Researcher: The surface this nanobody covers is a patch of helices and adjoining loops on a DprA winged helix domain-containing protein from Streptomyces.

The target sequence is: MGGRAVMLIPHRTSGVEESTLPPDHQRILAAVRQAAGPVMARQVGDALGIDVSVRAKLEPLRGRVVRLVDRGWLRKLPDGRFTTCL

The starting nanobody is: QVQLVESGGGSVQAGGSLRLSCAASGNTDSLKAMGWFRQGPGKEREGVASISRKDGFAYYTDSVKGRFTISQDNAKNTIYLQMNSLKPEDTAMYFCAGVTKPGFFGLRIPKDAYWGRGTQVTVSS

In silico complex, binder last:
Amino acid sequence: MGGRAVMLIPHRTSGVEESTLPPDHQRILAAVRQAAGPVMARQVGDALGIDVSVRAKLEPLRGRVVRLVDRGWLRKLPDGRFTTCL
Amino acid sequence: QVQLVESGGGSVQAGGSLRLSCAASGNTDSLKAMGWFRQGPGKEREGVASISRKDGFAYYTDSVKGRFTISQDNAKNTIYLQMNSLKPEDTAMYFCAGVTKPGFFGLRIPKDAYWGRGTQVTVSS
């Protein structure tokens, strides 16, 4: 397994605030929200100070983004870019 | 070594506009990102807008998104902040920052940034 235990990400529903998410996921949401338009995962990593040229550093970021999309916190566009939900 | 010089600050009534400029000189090829920060009376310095020099992609703090626009002219090594629909709460000293490392494309206060001296923006009601 090598690494931290997988943290649970609650589904986005009324009454569930962004502040209930783990810090890393909160930072990802903030970066996407603050971006001028839809973003690629690499751009999120750049905004967070991650060396996105290193696959081992980019892959965990991609996993967190996928989890946030799965749980309704982010939306993935047809071109693979991400944006906030309504 | 990089030097940053802000200009364009001033006083304006609420609803007005101002355009800030930040010219970079020196070893400007090393800059990866530039941005604007501000510090209001009795407040901590906060990120306002930043821009990646490579692809021009921008970030904005929530309170200015839709009102402010950051842009760059890499031939002049200059970034701009067009500030529209100004509010009294936008009153602050505005600082230009530049970094040689990725992680500044967001709005976090960088540890190893070059900073300008700042330019005052005052918005009266």
């Amino acid at each position: 397994m090598g690494g931290r235990a997988v943290m649970l990400i609650p589904h986005r529903t009324s009454g569930v605030e962004e502040s209930t998410l783990p810090p890393d996921h909160q930072r990802i949401l903030a970066a996407v929200r603050q971006a001028a338009g839809p973003v690629m995962a690499r751009q999120v990593g750049d905004a967070l100070g991650i060396d996105v040229s290193v696959r081992a550093k980019l892959e965990p970021l991609r996993g967190r983004v996928v989890r946030l999309v799965d749980r309704g916190w982010l939306r993935k566009l047809p071109d693979g870019r991400f944006t906030t939900c309504l | 070594q990089v030097q940053l010089v802000e200009s364009g600050g001033g006083s304006v009534q609420a609803g007005g506009s101002l355009r800030l400029s930040c010219a970079a000189s020196g070893n400007t090829d090393s800059l990866k990102a530039m941005g604007w920060f501000r510090q209001g009376p009795g407040k901590e310095r906060e990120g306002v807008a930043s821009i990646s020099r490579k692809d021009g992609f921008a970030y904005y703090t929530d309170s200015v998104k839709g009102r402010f626009t950051i842009s760059q002219d890499n031939a002049k090594n200059t970034i701009y902040l067009q500030m529209n629909s100004l509010k009294p709460e936008d009153t602050a000293m505005y600082f230009c920052a530049g970094v040689t490392k990725p992680g500044f494309f967001g709005l976090r206060i960088p540890k190893d940034a070059y900073w300008g001296r700042g330019t005052q923006v005052t918005v009266s009601s």

How do they meet, numbering each chain sequentially rather than by an antibody scheme?

Modeller: All structures and binding effects here come from calculation, not experiment. In the binder's CDR2, F57 and Y59 lie against the target, while A58 pairs its backbone with target A36. Framework residues Y60, D62 and K65 engage target R33 through A36, and CDR3 residues L107 and R108 reach target Q34 and L48. Each mutant is compared with the template, the best design so far.

Researcher: Take A58→T, K101→P and I109→P. Of these, only A58 has a steady contact, its backbone hydrogen bond with target A36.

Modeller: The mutant is predicted to be strongly deleterious, and no reliable complex emerges. The prolines may distort CDR3, though their effect cannot be separated from the threonine's.

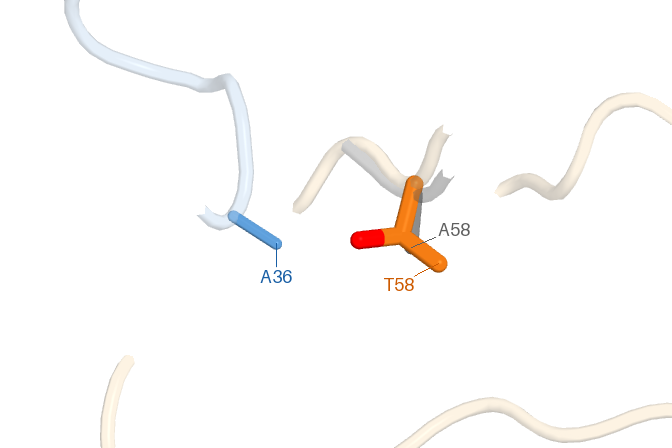
A58→T overlaid on the template's pose near target A36, with the old side chain gray, the new one orange and target residues blue. Each close-up shows one of several predicted models, with close polar atoms joined by dashes; the text follows the consensus of the predictions, so the two can differ.

Researcher: What about D55→H, T100→K and P102→G? D55 grazes target Q43, P102 grazes target D46, and T100 has no steady partner.

Modeller: Predicted affinity is lower. The binder shifts, bringing its H55, S52 and F57 against target D46, while F57 leaves target G37 and V39. The new contacts apparently do not repay the move.

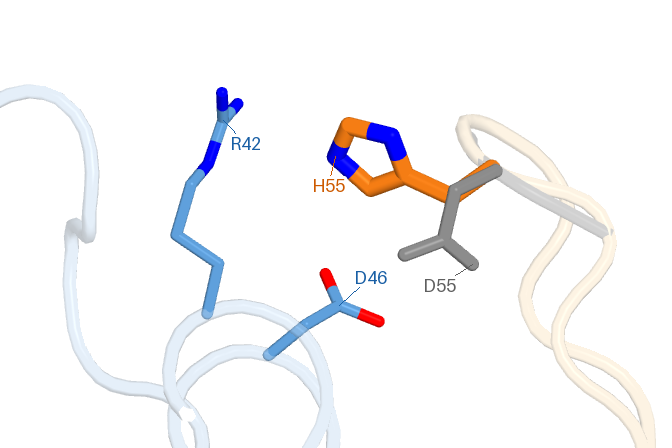
D55→H near target R42 and D46, with the old binder overlaid on the new pose.

Researcher: And D55→T, G103→A and L107→F? D55 brushes target Q43, G103 brushes target D46 and G49, and L107 rests on target Q34.

Modeller: That is computed to be unfavorable. F107 settles on target A30 instead, and the binder's P102 and F105 gain contacts. Leaving target Q34 may cost more than these provide.

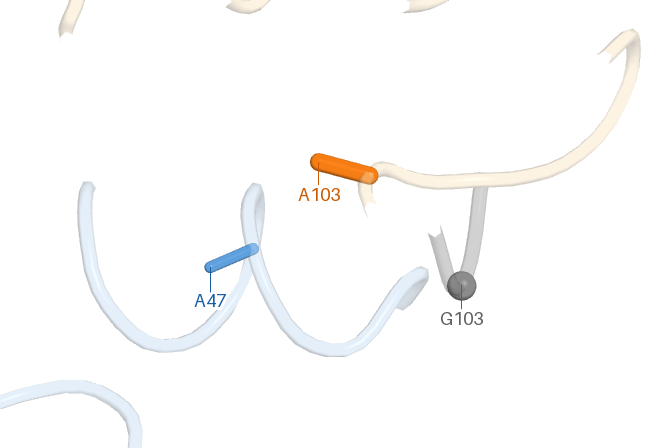
G103→A near target A47, with the old binder overlaid on the new pose.

Researcher: What does D55→Q do alone, given that light contact with target Q43?

Modeller: It is predicted to be deleterious. Q55 finds no steady partner, and binder F57 loses target G37. Together with the histidine and threonine mutants, this suggests that aspartate's charge or shape suits the position.

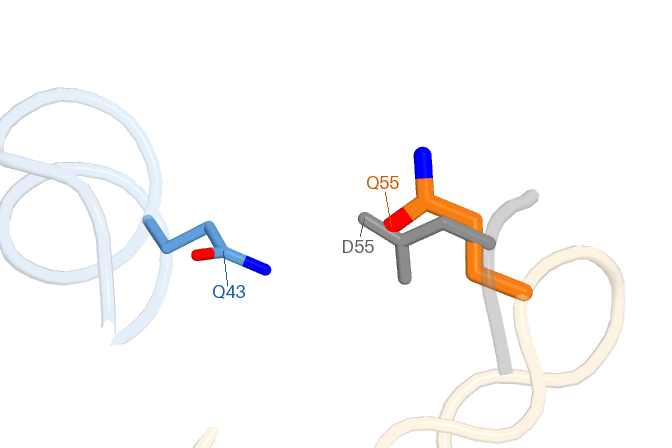
D55→Q beside target Q43.

Researcher: A58 holds target A36 through its backbone. What happens with A58→K?

Modeller: The change is predicted to be neutral, so the template stays. K58 makes the same hydrogen bond, probably because a flexible side chain can stay clear of the paired backbones.

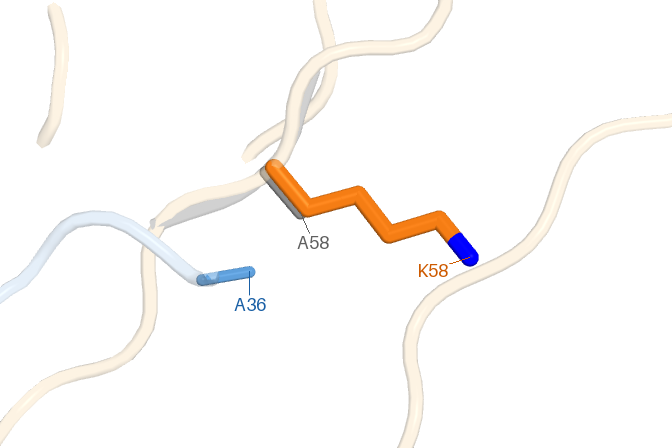
A58→K beside target A36.

Researcher: How about Y59→N? The tyrosine lies on target Q34, A35 and A47 and hydrogen-bonds to the backbone of target Q43.

Modeller: Predicted affinity is far lower, with no dependable placement of the binder. A small polar amide probably cannot replace a ring that spans these alanines.

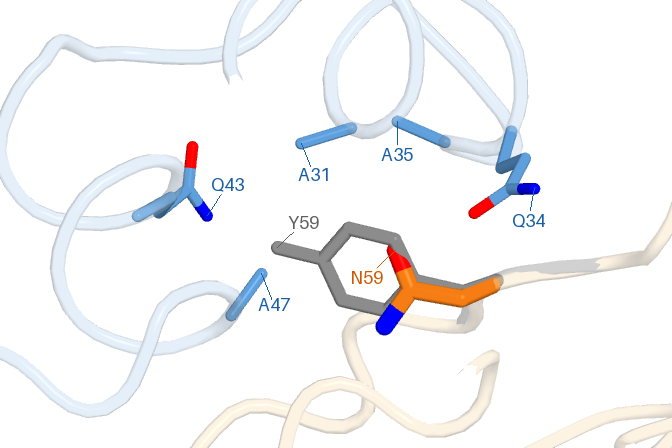
Y59→N overlaid on the template's pose among target Q34, A35, Q43 and A47.

Researcher: Suppose that position takes Y59→F, with G106→Q and R108→K. G106 skims target A47, while R108 lies against target L48 and bonds to its backbone.

Modeller: Predicted affinity is about unchanged, and the template stands. F59 keeps the ring contacts without the hydrogen bond, Q106 rests on target A47, and K108 merely grazes target R27. The ring at 59 seems to matter more than its hydroxyl, although the mutations could offset each other.

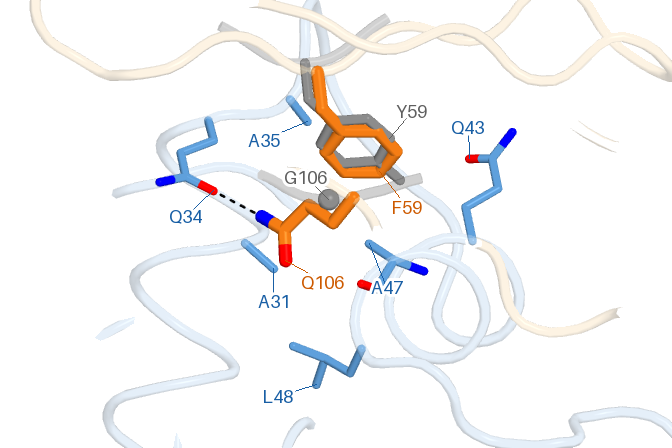
Y59→F and G106→Q near target Q34, A35, A47 and L48.

Researcher: Consider G103→F, F105→W and R108→Y. G103 lightly touches target D46 and G49, F105 brushes target D46 and A47, and R108 holds target L48.

Modeller: These are computed to be unfavorable. All three new rings make only glancing contact, Y108 with target R27. The hold on target L48 is lost, seemingly with little in return.

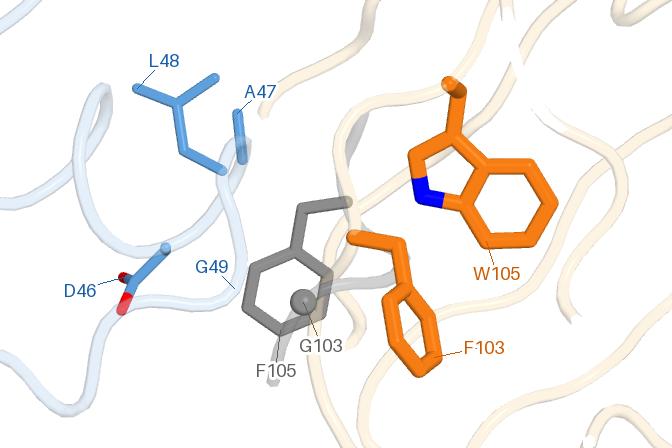
G103→F and F105→W beside target D46 through G49.

Researcher: What of A33→R, A58→T and R108→L? Binder A33 has no steady contact, while A58 and R108 bond to the backbones of target A36 and L48.

Modeller: The set is predicted to be strongly deleterious, with no convincing binding mode. Both T58 mutants share this outcome, so a beta-branched residue may disturb the backbone pairing, but neither isolates it.

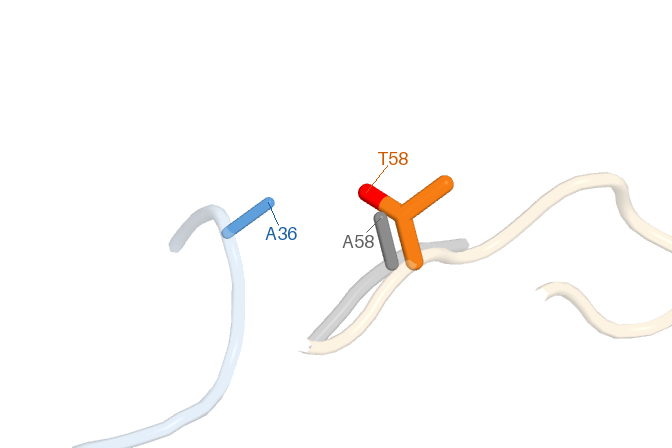
A58→T beside target A36.

Researcher: And F57→L alone? The phenylalanine covers target A35, G37, V39 and Q43.

Modeller: Predicted affinity is higher, and this mutant becomes the template. L57 keeps only target V39 and Q43. The contacts alone don't explain the gain, but a smaller hydrophobic side chain may let the neighboring loops settle better.

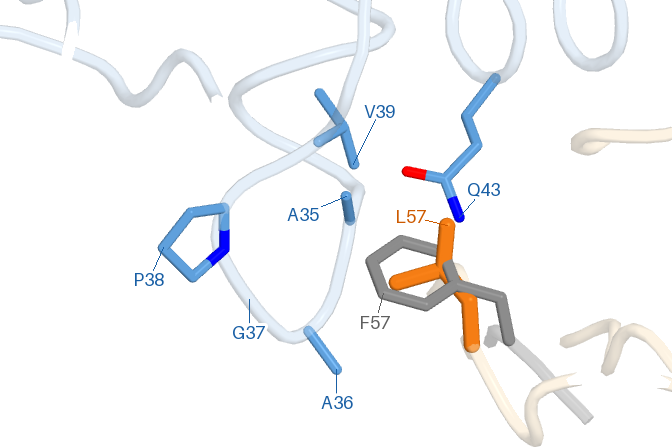
F57→L against target A35, G37, V39 and Q43.

Researcher: On that template, take A58→D, Y59→R and R108→P. A58 pairs with target A36, Y59 covers target Q34, A35 and A47, and R108 lies on target L48, near the like charge of target R27.

Modeller: They are computed to be highly unfavorable, leaving no trustworthy pose. Losing the ring at 59 could suffice, as it does with asparagine, though the other mutations may contribute.

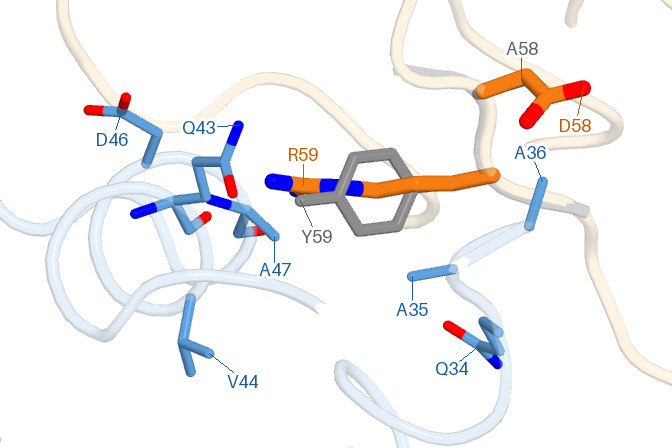
Y59→R and A58→D overlaid on the template's pose near target Q34, A36, Q43 and A47.

Researcher: How do F104→P, G106→P and R108→F fare? F104 grazes target D46 and G49, G106 pairs its backbone with target A47, and R108 rests on target L48.

Modeller: Predicted affinity is much lower, and the binder's placement is uncertain. Proline restricts the backbone and lacks an amide hydrogen, so it may stop CDR3 from following this edge of the target.

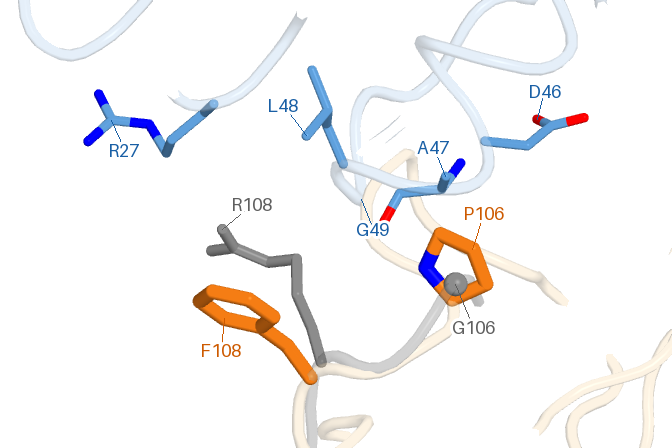
R108→F and G106→P overlaid on the template's pose near target R27, A47 and L48.

Researcher: What about D55→N, L57→W and G106→F? D55 now hydrogen-bonds to target Q43, L57 touches target V39 and Q43, and G106 pairs with target A47.

Modeller: This is predicted to be strongly deleterious, without a reliable complex. Large rings at two closely apposed positions may crowd the interface.

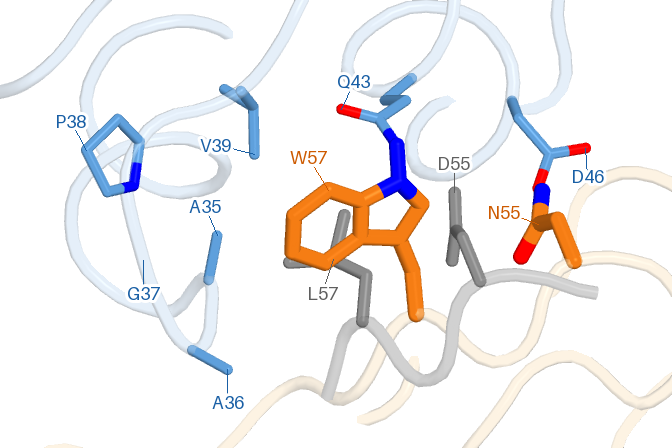
L57→W and D55→N near target V39, Q43 and D46.

Researcher: Binder K54 has no steady target contact. What does K54→R do?

Modeller: It is predicted to be neutral and is not kept. R54 forms a salt bridge with target D46, and binder R108 no longer sits near target R27. An exposed ion pair may barely repay the cost of shedding water.

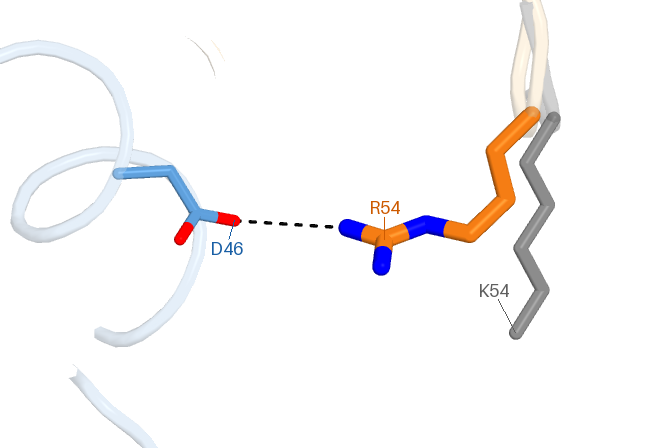
K54→R beside target D46.

Researcher: Consider L57→F, F104→I and L107→M. L57 lies on target V39 and Q43, F104 skims target D46 and G49, and L107 meets target Q34.

Modeller: The combination is computed to be highly unfavorable. F57 regains target A35 and G37, I104 grazes target D46, and M107 keeps target Q34. Undoing the leucine probably contributes, but the contacts don't account for so large a drop.

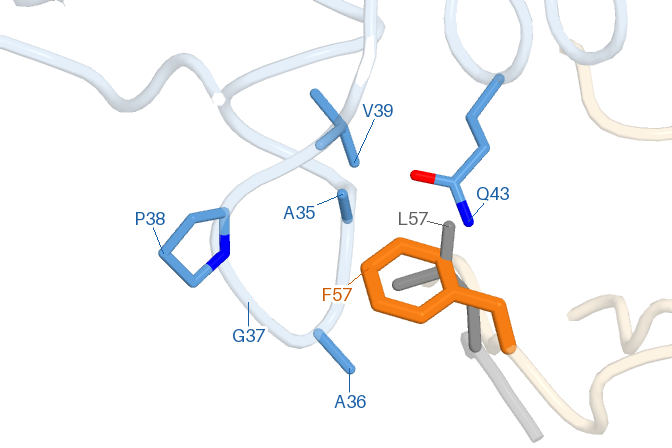
L57→F against target A35, G37, V39 and Q43.

Researcher: And A58→Y, G103→M and F104→R? A58 and G103 pair their backbones with target A36 and I50, and F104 brushes target D46 and G49.

Modeller: Predicted affinity is far lower. Y58 keeps its bond and leans on target A36, and R104 stays peripheral. M103 rests on target D46 without the bond to target I50, and binder Y59 loses its bond to target Q43. Replacing the glycine may disturb the loop's fit.

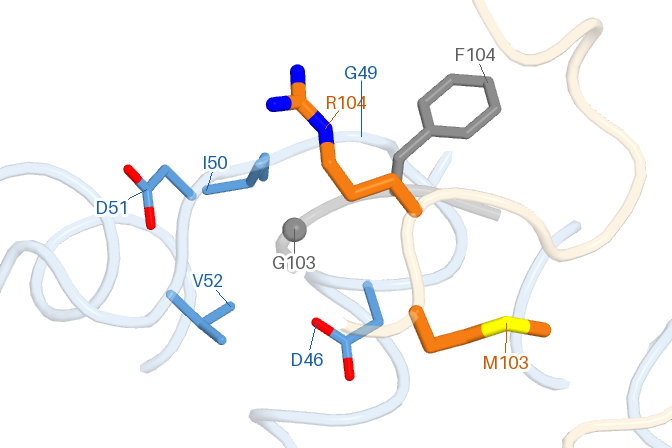
F104→R and G103→M near target D46, G49 and I50.

Researcher: What if A58→Y comes with G103→R and F105→L? The old residues make backbone bonds with target A36, I50 and D46, respectively.

Modeller: That mutant is predicted to be strongly deleterious, with no credible pose. Every replacement of G103 accompanies a loss, hinting that glycine's size or flexibility matters, though it never changes alone.

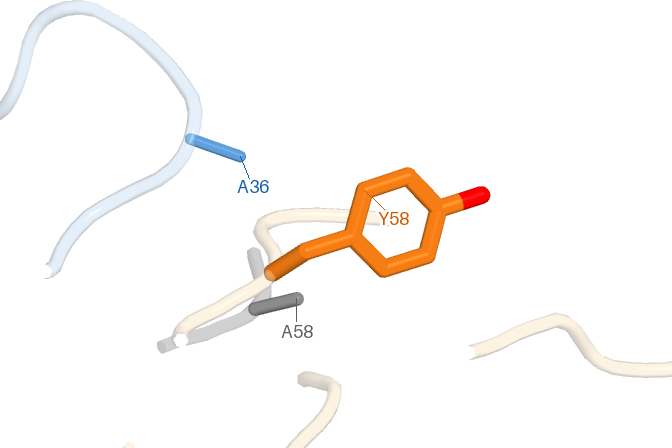
A58→Y beside target A36.

Researcher: Take S52→N, K54→R and I109→V. None of the old residues touches the target steadily.

Modeller: Together they are predicted to be beneficial, and all enter the template. R54 bridges to target D46, while N52 and V109 have no steady partners. Binder D62 gains packing against target R33, R108 leaves target R27 and bonds to the backbone of target A47, and L57 loses target V39. Since K54→R alone is neutral, N52 or V109 probably helps, perhaps by shaping the loops or supporting the arginine.

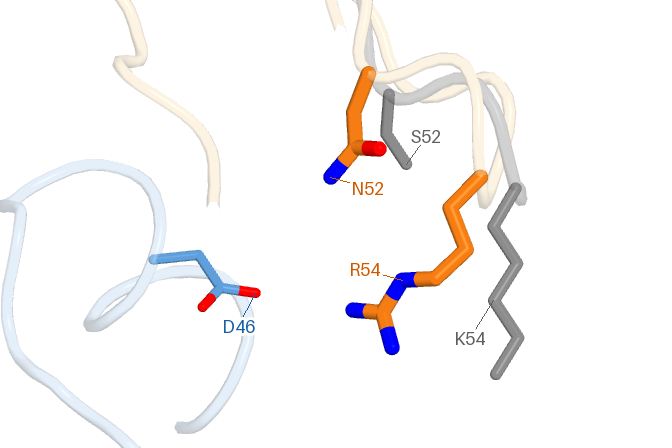
K54→R and S52→N near target D46.

Researcher: How about D29→S, A33→N and F104→S? Binder D29 and A33, in CDR1, have no steady contacts, and F104 now lies against target D46 and A47.

Modeller: They are computed to be favorable and are carried forward. S104 only grazes those residues, and S29 and N33 make no steady contact. Binder R108 gains target G49 and a bond to the backbone of target D46, L57 recovers target V39, and D55 loses its bond to target Q43. A smaller residue at 104 may make room for R108, but no mutation can be credited individually.

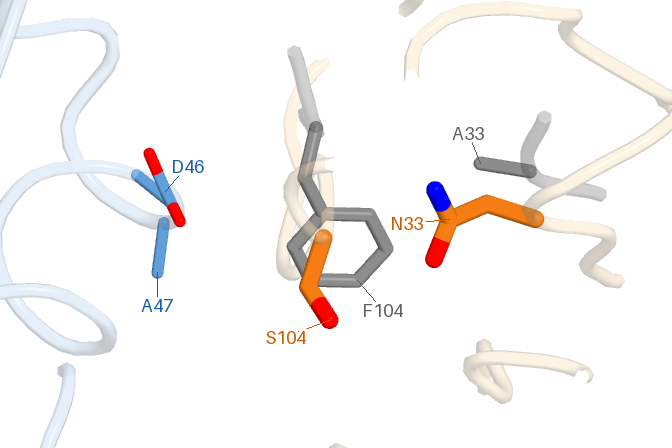
F104→S and A33→N, shown with target D46 and A47.

Researcher: Which design is best overall?

Modeller: The one carrying D29→S, A33→N, S52→N, K54→R, F57→L, F104→S and I109→V. Its predicted affinity is far higher than the starting nanobody's, and its interface is modelled with confidence.

Its sequence is: QVQLVESGGGSVQAGGSLRLSCAASGNTSSLKNMGWFRQGPGKEREGVASINRRDGLAYYTDSVKGRFTISQDNAKNTIYLQMNSLKPEDTAMYFCAGVTKPGSFGLRVPKDAYWGRGTQVTVSS

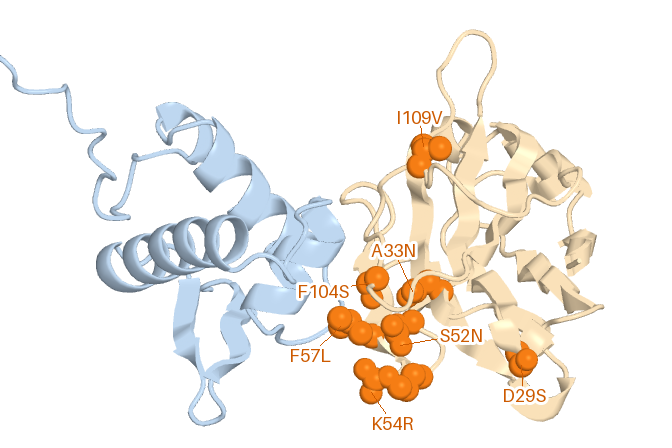
The final complex, with the target pale blue, the binder pale orange and side chains that differ from the start as orange spheres.

Researcher: So what does this target want from a binder?

Modeller: The predictions favor an aromatic ring at binder position 59, over target Q34, A35 and A47, with the hydroxyl apparently optional. At 57 they prefer leucine to phenylalanine against target V39 and Q43. Position 58 works through its backbone bond to target A36 and accepts alanine or lysine.

The framework also carries the modelled interface, although no mutant probes it. Y60 pairs with target Q34, acidic D62 forms a salt bridge with target R33, and K65 bonds to the backbones of target R33 and A35. In CDR3, the favored design keeps leucine at 107 against target Q34 and arginine at 108, reaching along target D46 through G49.

The predictions argue against losing the ring at 59 or replacing D55. More tentatively, because these mutations come in groups, they disfavor threonine or tyrosine at 58, replacing G103, and adding prolines or larger rings to CDR3. They seem to reward a close backbone fit more than extra side-chain contact.